Reshaping an Antibody Surface Against the Copper Chaperone CopZ, Swap by Swap

The target is the copper chaperone CopZ from Desulfotruncus, shown here as a sequence that may be one domain of the full protein. Proteins of this family carry copper inside bacterial cells. The binder is an antibody Fv, a heavy and a light variable domain. Every structure and every binding outcome below was computed; none was measured.

Target sequence: MSEYNHMGVPVVKSVLFEVKGMNTPEDRINVMNAIHKYSGVLFIDVNMHEEKVKVDYDPNNITIGDMCRYIESENYIVDVLSDS

Starting design, heavy then light: VH: EVQLQQSGAELVRPGASVKLSCTASGFTITDASMHWVKQRPEQGLEWIGRIVPKRNYIEYDPSFQGKATITADTSSNTAYLELSSLTSEDTAVYYCTRTEAGGEAPMDYWGQGTSVTVSS VL: DIQMTQSPASLSASVGETVTITCRASGNIYDNLAWYQQKQGKSPQLLVYNADDLEDGVPSRFSGSGSGTQYSLKINSLQPEDFGSYYCQHYLGRRSWTFGGGTKLEVK

The two are predicted to dock like this:
Amino acid sequence: MSEYNHMGVPVVKSVLFEVKGMNTPEDRINVMNAIHKYSGVLFIDVNMHEEKVKVDYDPNNITIGDMCRYIESENYIVDVLSDS
Amino acid sequence: EVQLQQSGAELVRPGASVKLSCTASGFTITDASMHWVKQRPEQGLEWIGRIVPKRNYIEYDPSFQGKATITADTSSNTAYLELSSLTSEDTAVYYCTRTEAGGEAPMDYWGQGTSVTVSS
Amino acid sequence: DIQMTQSPASLSASVGETVTITCRASGNIYDNLAWYQQKQGKSPQLLVYNADDLEDGVPSRFSGSGSGTQYSLKINSLQPEDFGSYYCQHYLGRRSWTFGGGTKLEVK
């Protein structure tokens, strides 16, 4: 289903992941690359200390389930903490 | 070509412990997540837990905390399940299975199962 | 943690019939759902993953559907080899990867 607001602008949604296994700067890069590999990701904020990743995305192009599976394909442990 | 070979059947006494093994071929367990699943006679499947060797991460279903211990030996490409303080409720077939590439994926290959019988 | 409620627990059907098995998750699992078939005395085998993706080698008469908390497995035109047990399973995050209670599909 396509989501647009009344101005014809795509609706941006947010998700907050817990991502375990990010211990090095290379892990930050790996996680960002896994999420960004596909269209629909608008912004990623990685907090290595808190083990959290916030993603703003276009739900017409990518789903939360897709993002979980992409991150876990790089052998990180992912959980969904909240979504909008 | 992918295979999970489990150790043989066990007949054990209540209160004892048993350690089951699952040796992988056709892939390296550090590239996967290894899971254990219990099936009591004429019953459904129960997820016990998983190990993600690459991350040294182990997770258990709460009902198996204190009962099950999952480990892996990457040099022998083998995952293990140890069951402690055995009772008749532990009589079951135990499957090992994998998920490809670290986690949120289906269990695409299963071992043949190991029968554990706890008899008094 | 997520509980999986699978129904029916048992089902009798004839060869050629179409059947549907359902699973409800106690919370959103974001299509992280698989269906397995287990024939008596054998290990489970993957049929469907990510809710609606068919595993290679599985006949096209099997199909999965659903989203959020409601999922279904449909078997069109049952064949003799389709009788056995079926299980759904979620695989979301750090929330015990629980199975549904199972559905035993028997010949009528």
């Amino acid at each position: 289903m396509s989501e647009y607001n009344h101005m014809g602008v795509p609706v941006v949604k947010s998700v907050l992941f817990e991502v375990k296994g990010m211990n090095t700067p290379e892990d930050r890069i790996n996680v960002m690359n896994a999420i960004h590999k596909y269209s629909g990701v608008l912004f990623i904020d990685v907090n290595m200390h808190e083990e959290k990743v916030k993603v703003d995305y276009d739900p017409n192009n990518i789903t939360i389930g897709d993002m979980c599976r992409y991150i876990e394909s790089e052998n990180y442990i992912v959980d969904v903490l909240s979504d909008s | 070509e992918v295979q999970l070979q489990q150790s043989g059947a066990e007949l054990v006494r209540p209160g004892a412990s048993v350690k089951l093994s699952c040796t992988a071929s056709g892939f390296t367990i550090t590239d996967a997540s290894m899971h254990w699943v219990k099936q009591r006679p004429e019953q459904g499947l129960e997820w016990i837990g998983r190990i993600v060797p690459k991350r040294n991460y182990i997770e258990y279903d709460p009902s198996f905390q204190g009962k099950a211990t999952i480990t892996a030996d990457t040099s022998s490409n083998t995952a293990y399940l140890e069951l402690s303080s055995l009772t008749s409720e532990d009589t079951a077939v135990y499957y090992c299975t994998r998920t490809e590439a670290g986690g949120e994926a289906p269990m695409d290959y299963w071992g043949q199962g190991t029968s554990v019988t706890v008899s008094s | 943690d997520i509980q999986m409620t699978q129904s029916p627990a048992s089902l009798s059907a004839s060869v050629g019939e179409t059947v549907t098995i359902t699973c409800r998750a106690s919370g959103n699992i974001y299509d992280n759902l698989a269906w397995y078939q287990q024939k008596q005395g054998k290990s489970p085998q993957l049929l469907v993953y990510n809710a609606d993706d068919l595993e290679d080698g599985v006949p096209s008469r099997f199909s999965g559907s659903g989203s959020g908390t409601q999922y279904s497995l449909k078997i069109n035109s049952l064949q003799p080899e389709d009788f056995g047990s079926y299980y759904c399973q979620h695989y979301l995050g750090r929330r015990s990867w629980t199975f549904g209670g199972g559905t035993k599909l028997e010949v009528k």

Residues are numbered sequentially along each chain, not by an antibody numbering scheme. In the starting model, the antibody sat across a helix of the target (I64 to E74), the loop after it (N75 and Y76) and the neighboring strand (I77 to V80). Heavy R55, in CDR-H2, formed a salt bridge with target D27 and reached the backbone of E74 and N75, while heavy V52 and Y57 lay against I77. On the light chain, Y30 in CDR-L1 nestled against I64 and V80 and hydrogen bonded to D83. In CDR-L3, R94 paired with E18 and R95 with D79. Each trial below changed one or two residues of the running best, which at first was this starting design.

1. The first trial made two swaps, heavy A101S and light N32L. Heavy A101, in CDR-H3, rested against target S73, and light N32, in CDR-L1, hydrogen bonded to R69. According to the prediction, the double variant binds the target better than the running best, so it was carried forward. L32 now lay against C68 and R69, while S101 only grazed S73 and N75. Heavy G102 and E104 gave up backbone hydrogen bonds to N75 and E72. Leucine's nonpolar side chain probably suits C68 better than asparagine does, but the trial cannot say which swap helped.

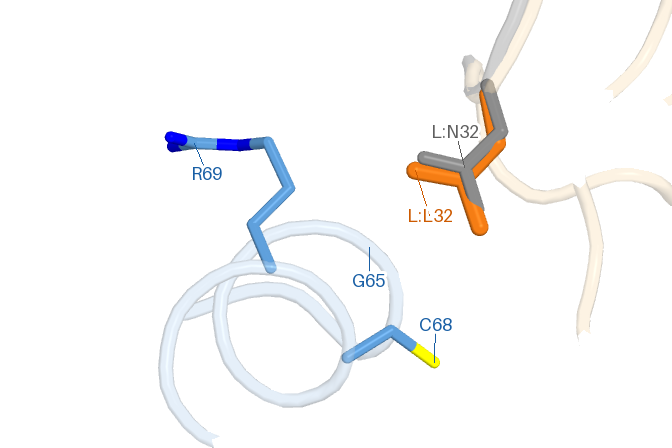
Light N32L beside target residues G65, C68 and R69, with the old side chain in gray, the new one in orange and the target in blue. Throughout, dashed lines are the polar contacts of just the one model drawn; the text counts only contacts that most of the models share.

2. The next swap was heavy G102F, also in CDR-H3. In the running best, G102 shared a backbone-to-backbone hydrogen bond with target S73. Taken alone, the G102F variant may well bind the target far less tightly than the running best, by this prediction, and it was dropped. The model could not place the changed loop with any confidence, so there are no new contacts to read. A likely reason is size: glycine has no side chain, and phenylalanine needs room where the backbone sits close to the target.

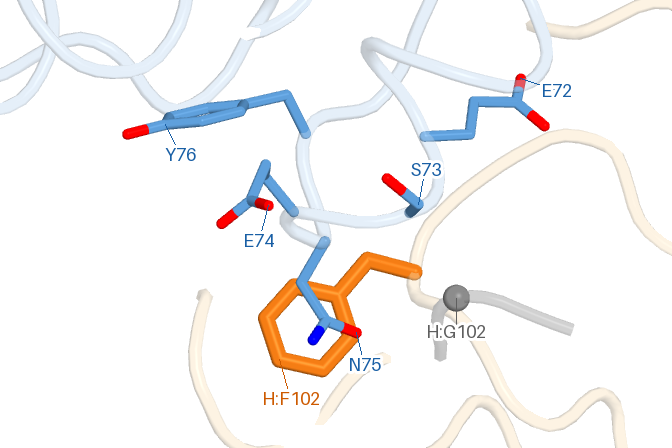
Heavy G102F, laid onto the earlier design's pose, near target residues E72, S73, E74, N75 and Y76.

3. This trial paired heavy Y57W with light N50Q. Heavy Y57, in CDR-H2, lay against target I77, and light N50, in CDR-L2, against R69. Swapped into the running best, the two changes were predicted to impair binding severely, and neither was kept. W57 still covered I77 and also reached K20, and Q50 stayed on R69, though light L32 no longer touched R69. These contacts do not account for so large a drop, and the pair leaves the blame unassigned.

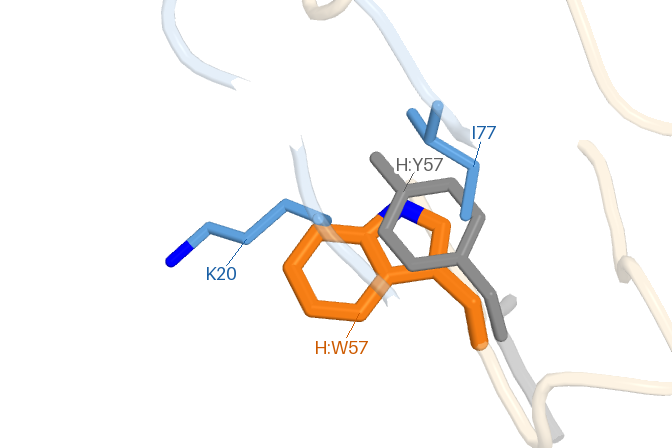
Heavy Y57W beside target residues K20 and I77.

4. Next came light R94S, in CDR-L3. R94 formed a salt bridge with target E18, but its positive charge also sat near that of K20, and its side chain lay along K20 and I77. The R94S variant showed improved predicted binding to the target and became the running best. S94 hydrogen bonded to D79 through both its side chain and its backbone. Elsewhere, heavy R50 gained a salt bridge with E72, and heavy R55 a hydrogen bond to Y76. Relief from the repulsion at K20 may have outweighed the lost pairing with E18.

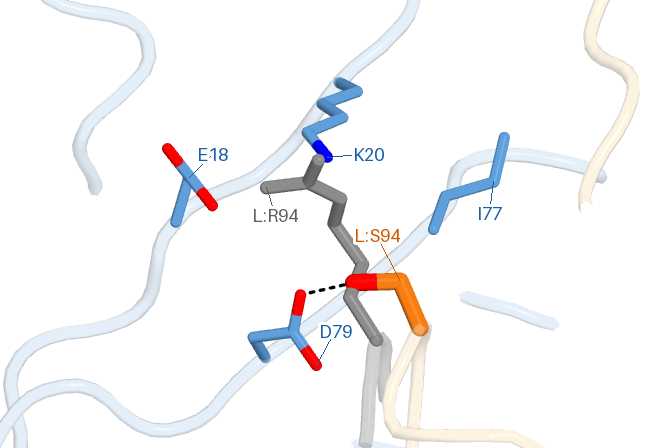
Light R94S beside target residues E18, K20, I77 and D79.

5. Light Y30I changed CDR-L1. Y30 lay against target I64 and V80 and hydrogen bonded to D83. For Y30I, binding was predicted to deteriorate sharply versus the running best, which stayed as it was. The whole binder shifted in the model, and I30 kept no steady contact with the target. Heavy R50 also lost its salt bridge with E72. Isoleucine is greasy enough for I64 and V80 but has no hydroxyl to offer D83, which may be part of the reason.

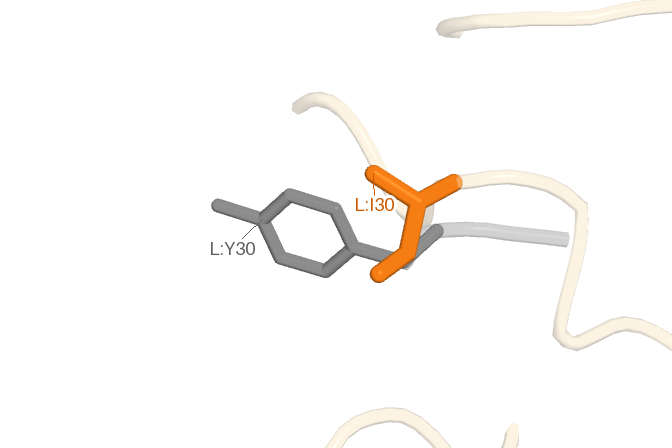
Light Y30I, with the old binder laid onto the new pose; no target residue is close enough to be drawn.

6. Two swaps were made together here, heavy A32N and light L32F. Heavy A32, in CDR-H1, only brushed target N75, while light L32 was lodged against G65, C68 and R69. According to the prediction, this variant binds the target far worse than the running best, so both swaps were discarded. F32 touched the same three residues as the leucine had, and N32 touched nothing steadily. Heavy R50 lost its salt bridge with E72, and heavy S101 its hydrogen bonds to S73 and N75. Those losses fit the drop, but cannot be traced to either swap.

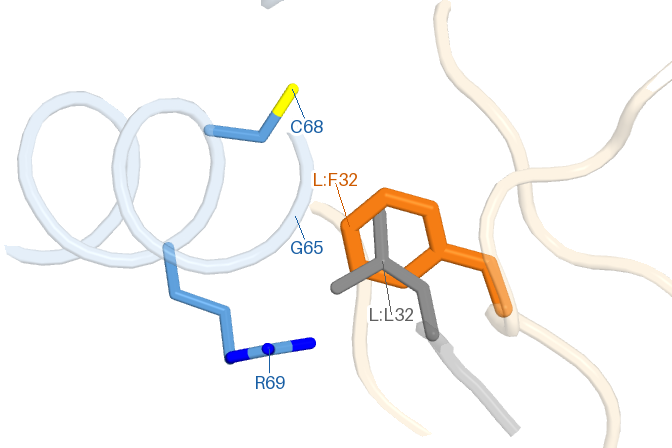
Light L32F beside target residues G65, C68 and R69.

7. Light L32F returned, this time with heavy R55S. L32 had the same three neighbors as before. R55 was the busiest residue in the interface, with a salt bridge to target D27, hydrogen bonds to Y76 and to the backbone of E74 and N75, and contact with N75, Y76 and I77. Taken together, the swaps may well bind the target far less tightly than the running best, on this prediction, and they were not kept. Neither new residue could be placed reliably. Serine is short and uncharged, so it cannot replace the salt bridge to D27, though L32F may share the blame.

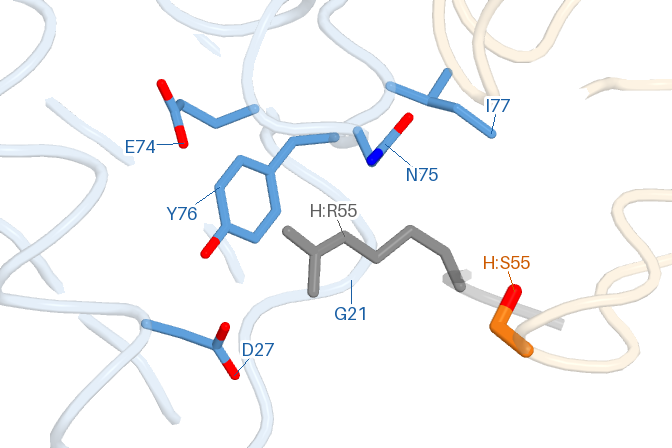
Heavy R55S near target residues G21, D27, E74, N75, Y76 and I77.

8. Heavy Y57K tested CDR-H2 with a single swap. Y57 still lay against target I77. Swapped into the running best, the Y57K change was predicted to impair binding badly, and the tyrosine stayed. K57 also lay against I77, so the listed contacts do not explain the result. Trading an aromatic ring for a charged, flexible chain beside a greasy isoleucine is a plausible cause.

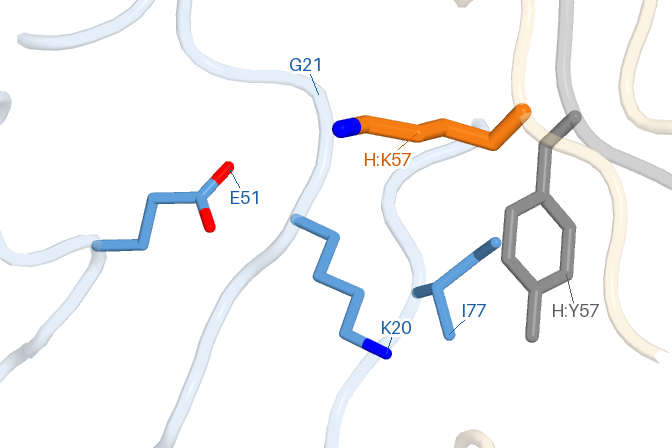
Heavy Y57K near target residues K20, G21, E51 and I77.

9. Two light-chain swaps followed, N50L in CDR-L2 and L92I in CDR-L3. N50 lay against target R69, and L92 made only glancing contact with C68, D79 and V80. The double variant showed reduced predicted binding to the target, and the running best was unchanged. L50 still covered R69, I92 only skimmed V80, and light L32 came away from R69. These are small changes that do not clearly explain the result, and the two swaps cannot be separated.

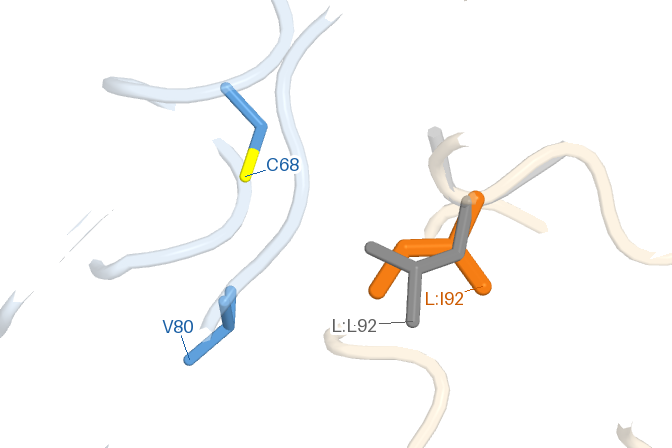
Light L92I beside target residues C68 and V80.

10. Heavy S101F revisited CDR-H3. The S101 side chain hydrogen bonded to target N75 and to the backbone of S73. For S101F, binding was predicted to deteriorate versus the running best, and the serine was retained. F101 lay against E74 and N75 instead, and heavy R50 lost its salt bridge with E72. A phenylalanine side chain cannot form the hydrogen bonds that serine made, which probably contributed.

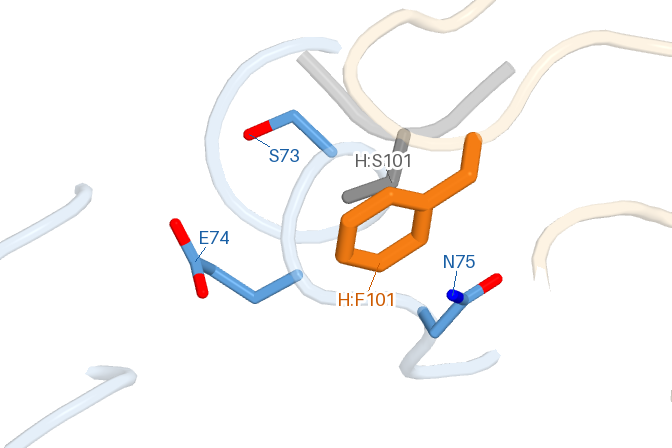
Heavy S101F beside target residues S73, E74 and N75.

11. Light I29V was a subtle swap in CDR-L1, at a residue with no steady contact with the target. According to the prediction, the I29V variant binds the target worse than the running best, so it was set aside. V29 touched nothing either, but heavy R50 lost its salt bridge with E72 and heavy R55 its hydrogen bond to Y76. The effect must be indirect, and the contacts do not show how it arose.

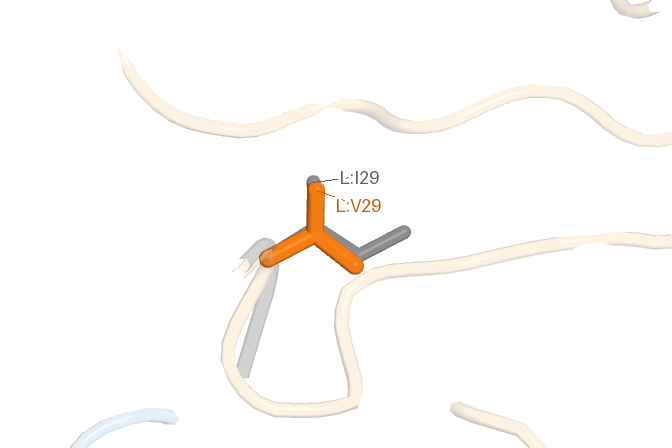
Light I29V, with no target residue close enough to be drawn.

12. Light S94Y returned to the CDR-L3 position where serine hydrogen bonded to target D79. Taken alone, the S94Y variant may well bind the target far less tightly than the running best, the prediction suggested, and S94 stayed. Y94 spread over E18, K20, I77 and D79, gaining surface. Yet the hydrogen bonds to D79 were gone, as were those from heavy R55 to Y76 and heavy S101 to S73, along with the salt bridge between heavy R50 and E72. The larger ring may have been accommodated at the expense of these contacts.

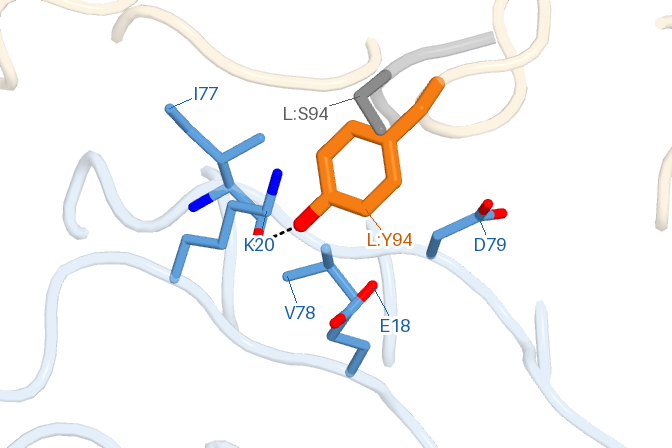
Light S94Y beside target residues E18, K20, I77, V78 and D79.

13. Heavy E100N changed a CDR-H3 residue that made no steady contact with the target. Swapped into the running best, the E100N change was predicted to boost binding, and it was carried forward. N100 touched nothing either. Heavy R55 now reached G21 and light R95 lay against D79, while light S94 lost its hydrogen bonds to D79. The contacts alone do not settle the matter, but removing a negative charge near acidic residues such as E72 may have eased repulsion.

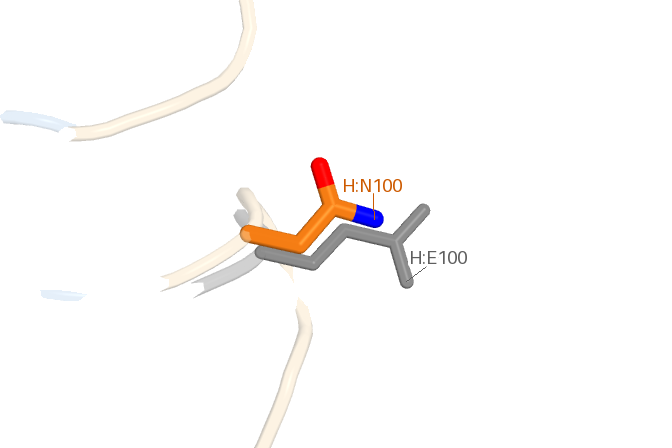
Heavy E100N, with no target residue close enough to be drawn.

14. Light G93E altered CDR-L3, where G93 shared a backbone-to-backbone hydrogen bond with target V78. The G93E variant showed greatly reduced predicted binding to the target, and the glycine was kept. E93 lay against I77 and V78, but its negative charge came close to that of E72. Light R95 also lost its hydrogen bond to the backbone of V80. Repulsion between the two acids is a reasonable explanation.

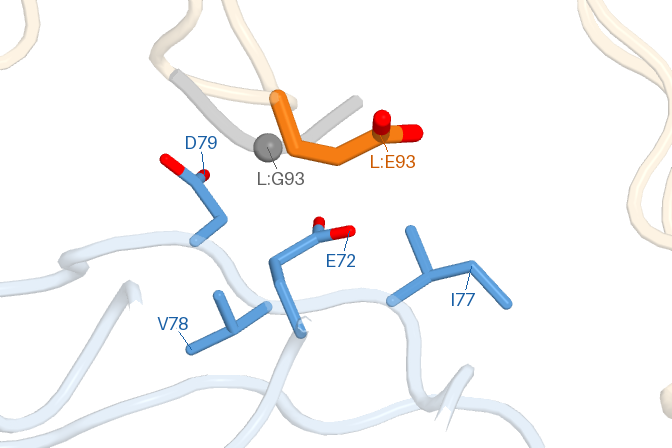
Light G93E beside target residues E72, I77, V78 and D79.

15. Heavy R55S and heavy Y57R were tried together in CDR-H2. R55 held its salt bridge with target D27 and its hydrogen bonds around E74 to Y76, and Y57 lay against I77. For this pair, binding was predicted to deteriorate sharply versus the running best, which again stood. S55 made no steady contact, while R57 still covered I77. The loss of the charged pairing with D27 probably mattered, though Y57R came with it.

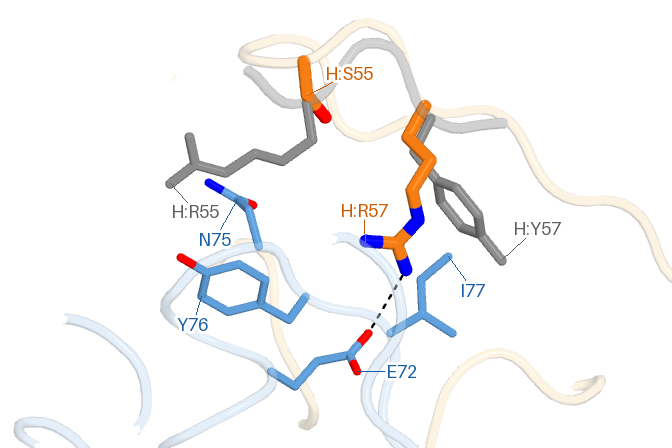
Heavy R55S and Y57R, with the old binder laid onto the new pose, near target residues E72, N75, Y76 and I77.

The overall best was the design from trial 13, which carries heavy E100N and A101S with light N32L and R94S. It was predicted to bind far better than the starting design.

Final design, heavy then light: VH: EVQLQQSGAELVRPGASVKLSCTASGFTITDASMHWVKQRPEQGLEWIGRIVPKRNYIEYDPSFQGKATITADTSSNTAYLELSSLTSEDTAVYYCTRTNSGGEAPMDYWGQGTSVTVSS VL: DIQMTQSPASLSASVGETVTITCRASGNIYDLLAWYQQKQGKSPQLLVYNADDLEDGVPSRFSGSGSGTQYSLKINSLQPEDFGSYYCQHYLGSRSWTFGGGTKLEVK

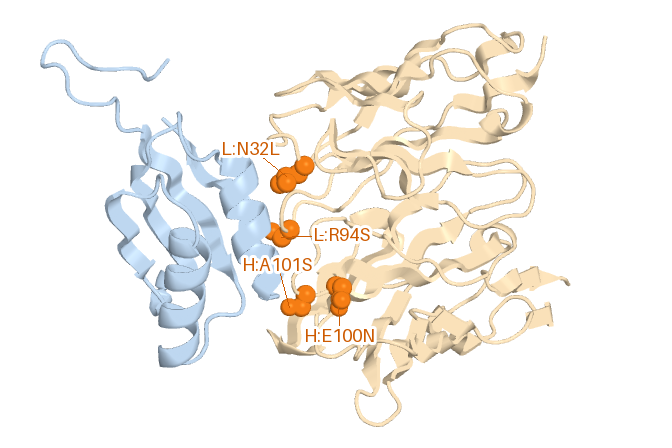
The whole final complex, with the target in pale blue, the binder in pale orange and the side chains that differ from the start as orange spheres.

What does this target want from a binder? The predictions favor a long, positively charged side chain at heavy 55, where arginine pairs with D27 and reaches the loop at N75 and Y76. Both losses of R55 came with another swap, so its own share is unproven. At heavy 57, facing I77, they favor tyrosine: lysine alone did far worse, as did tryptophan and arginine in pairs. Light Y30 seems to need both its ring, against I64 and V80, and its hydroxyl, near D83.

Light 32 appears to suit leucine, against C68 and R69, though every swap there came with another. At light 50, asparagine outlasted glutamine and leucine, again only in paired trials. Light R95 was never varied, but its salt bridge with D79 persisted into the final model.

Where the chains pass close to the target, small is favored: glycine at heavy 102 and light 93, and serine at heavy 101 and light 94. Avoid bulky aromatics at heavy 101, heavy 102 and light 94, and avoid adding negative charge near E72 or positive charge near K20. Finally, residues that touch nothing still count, since both light I29V and heavy E100N shifted the predicted binding.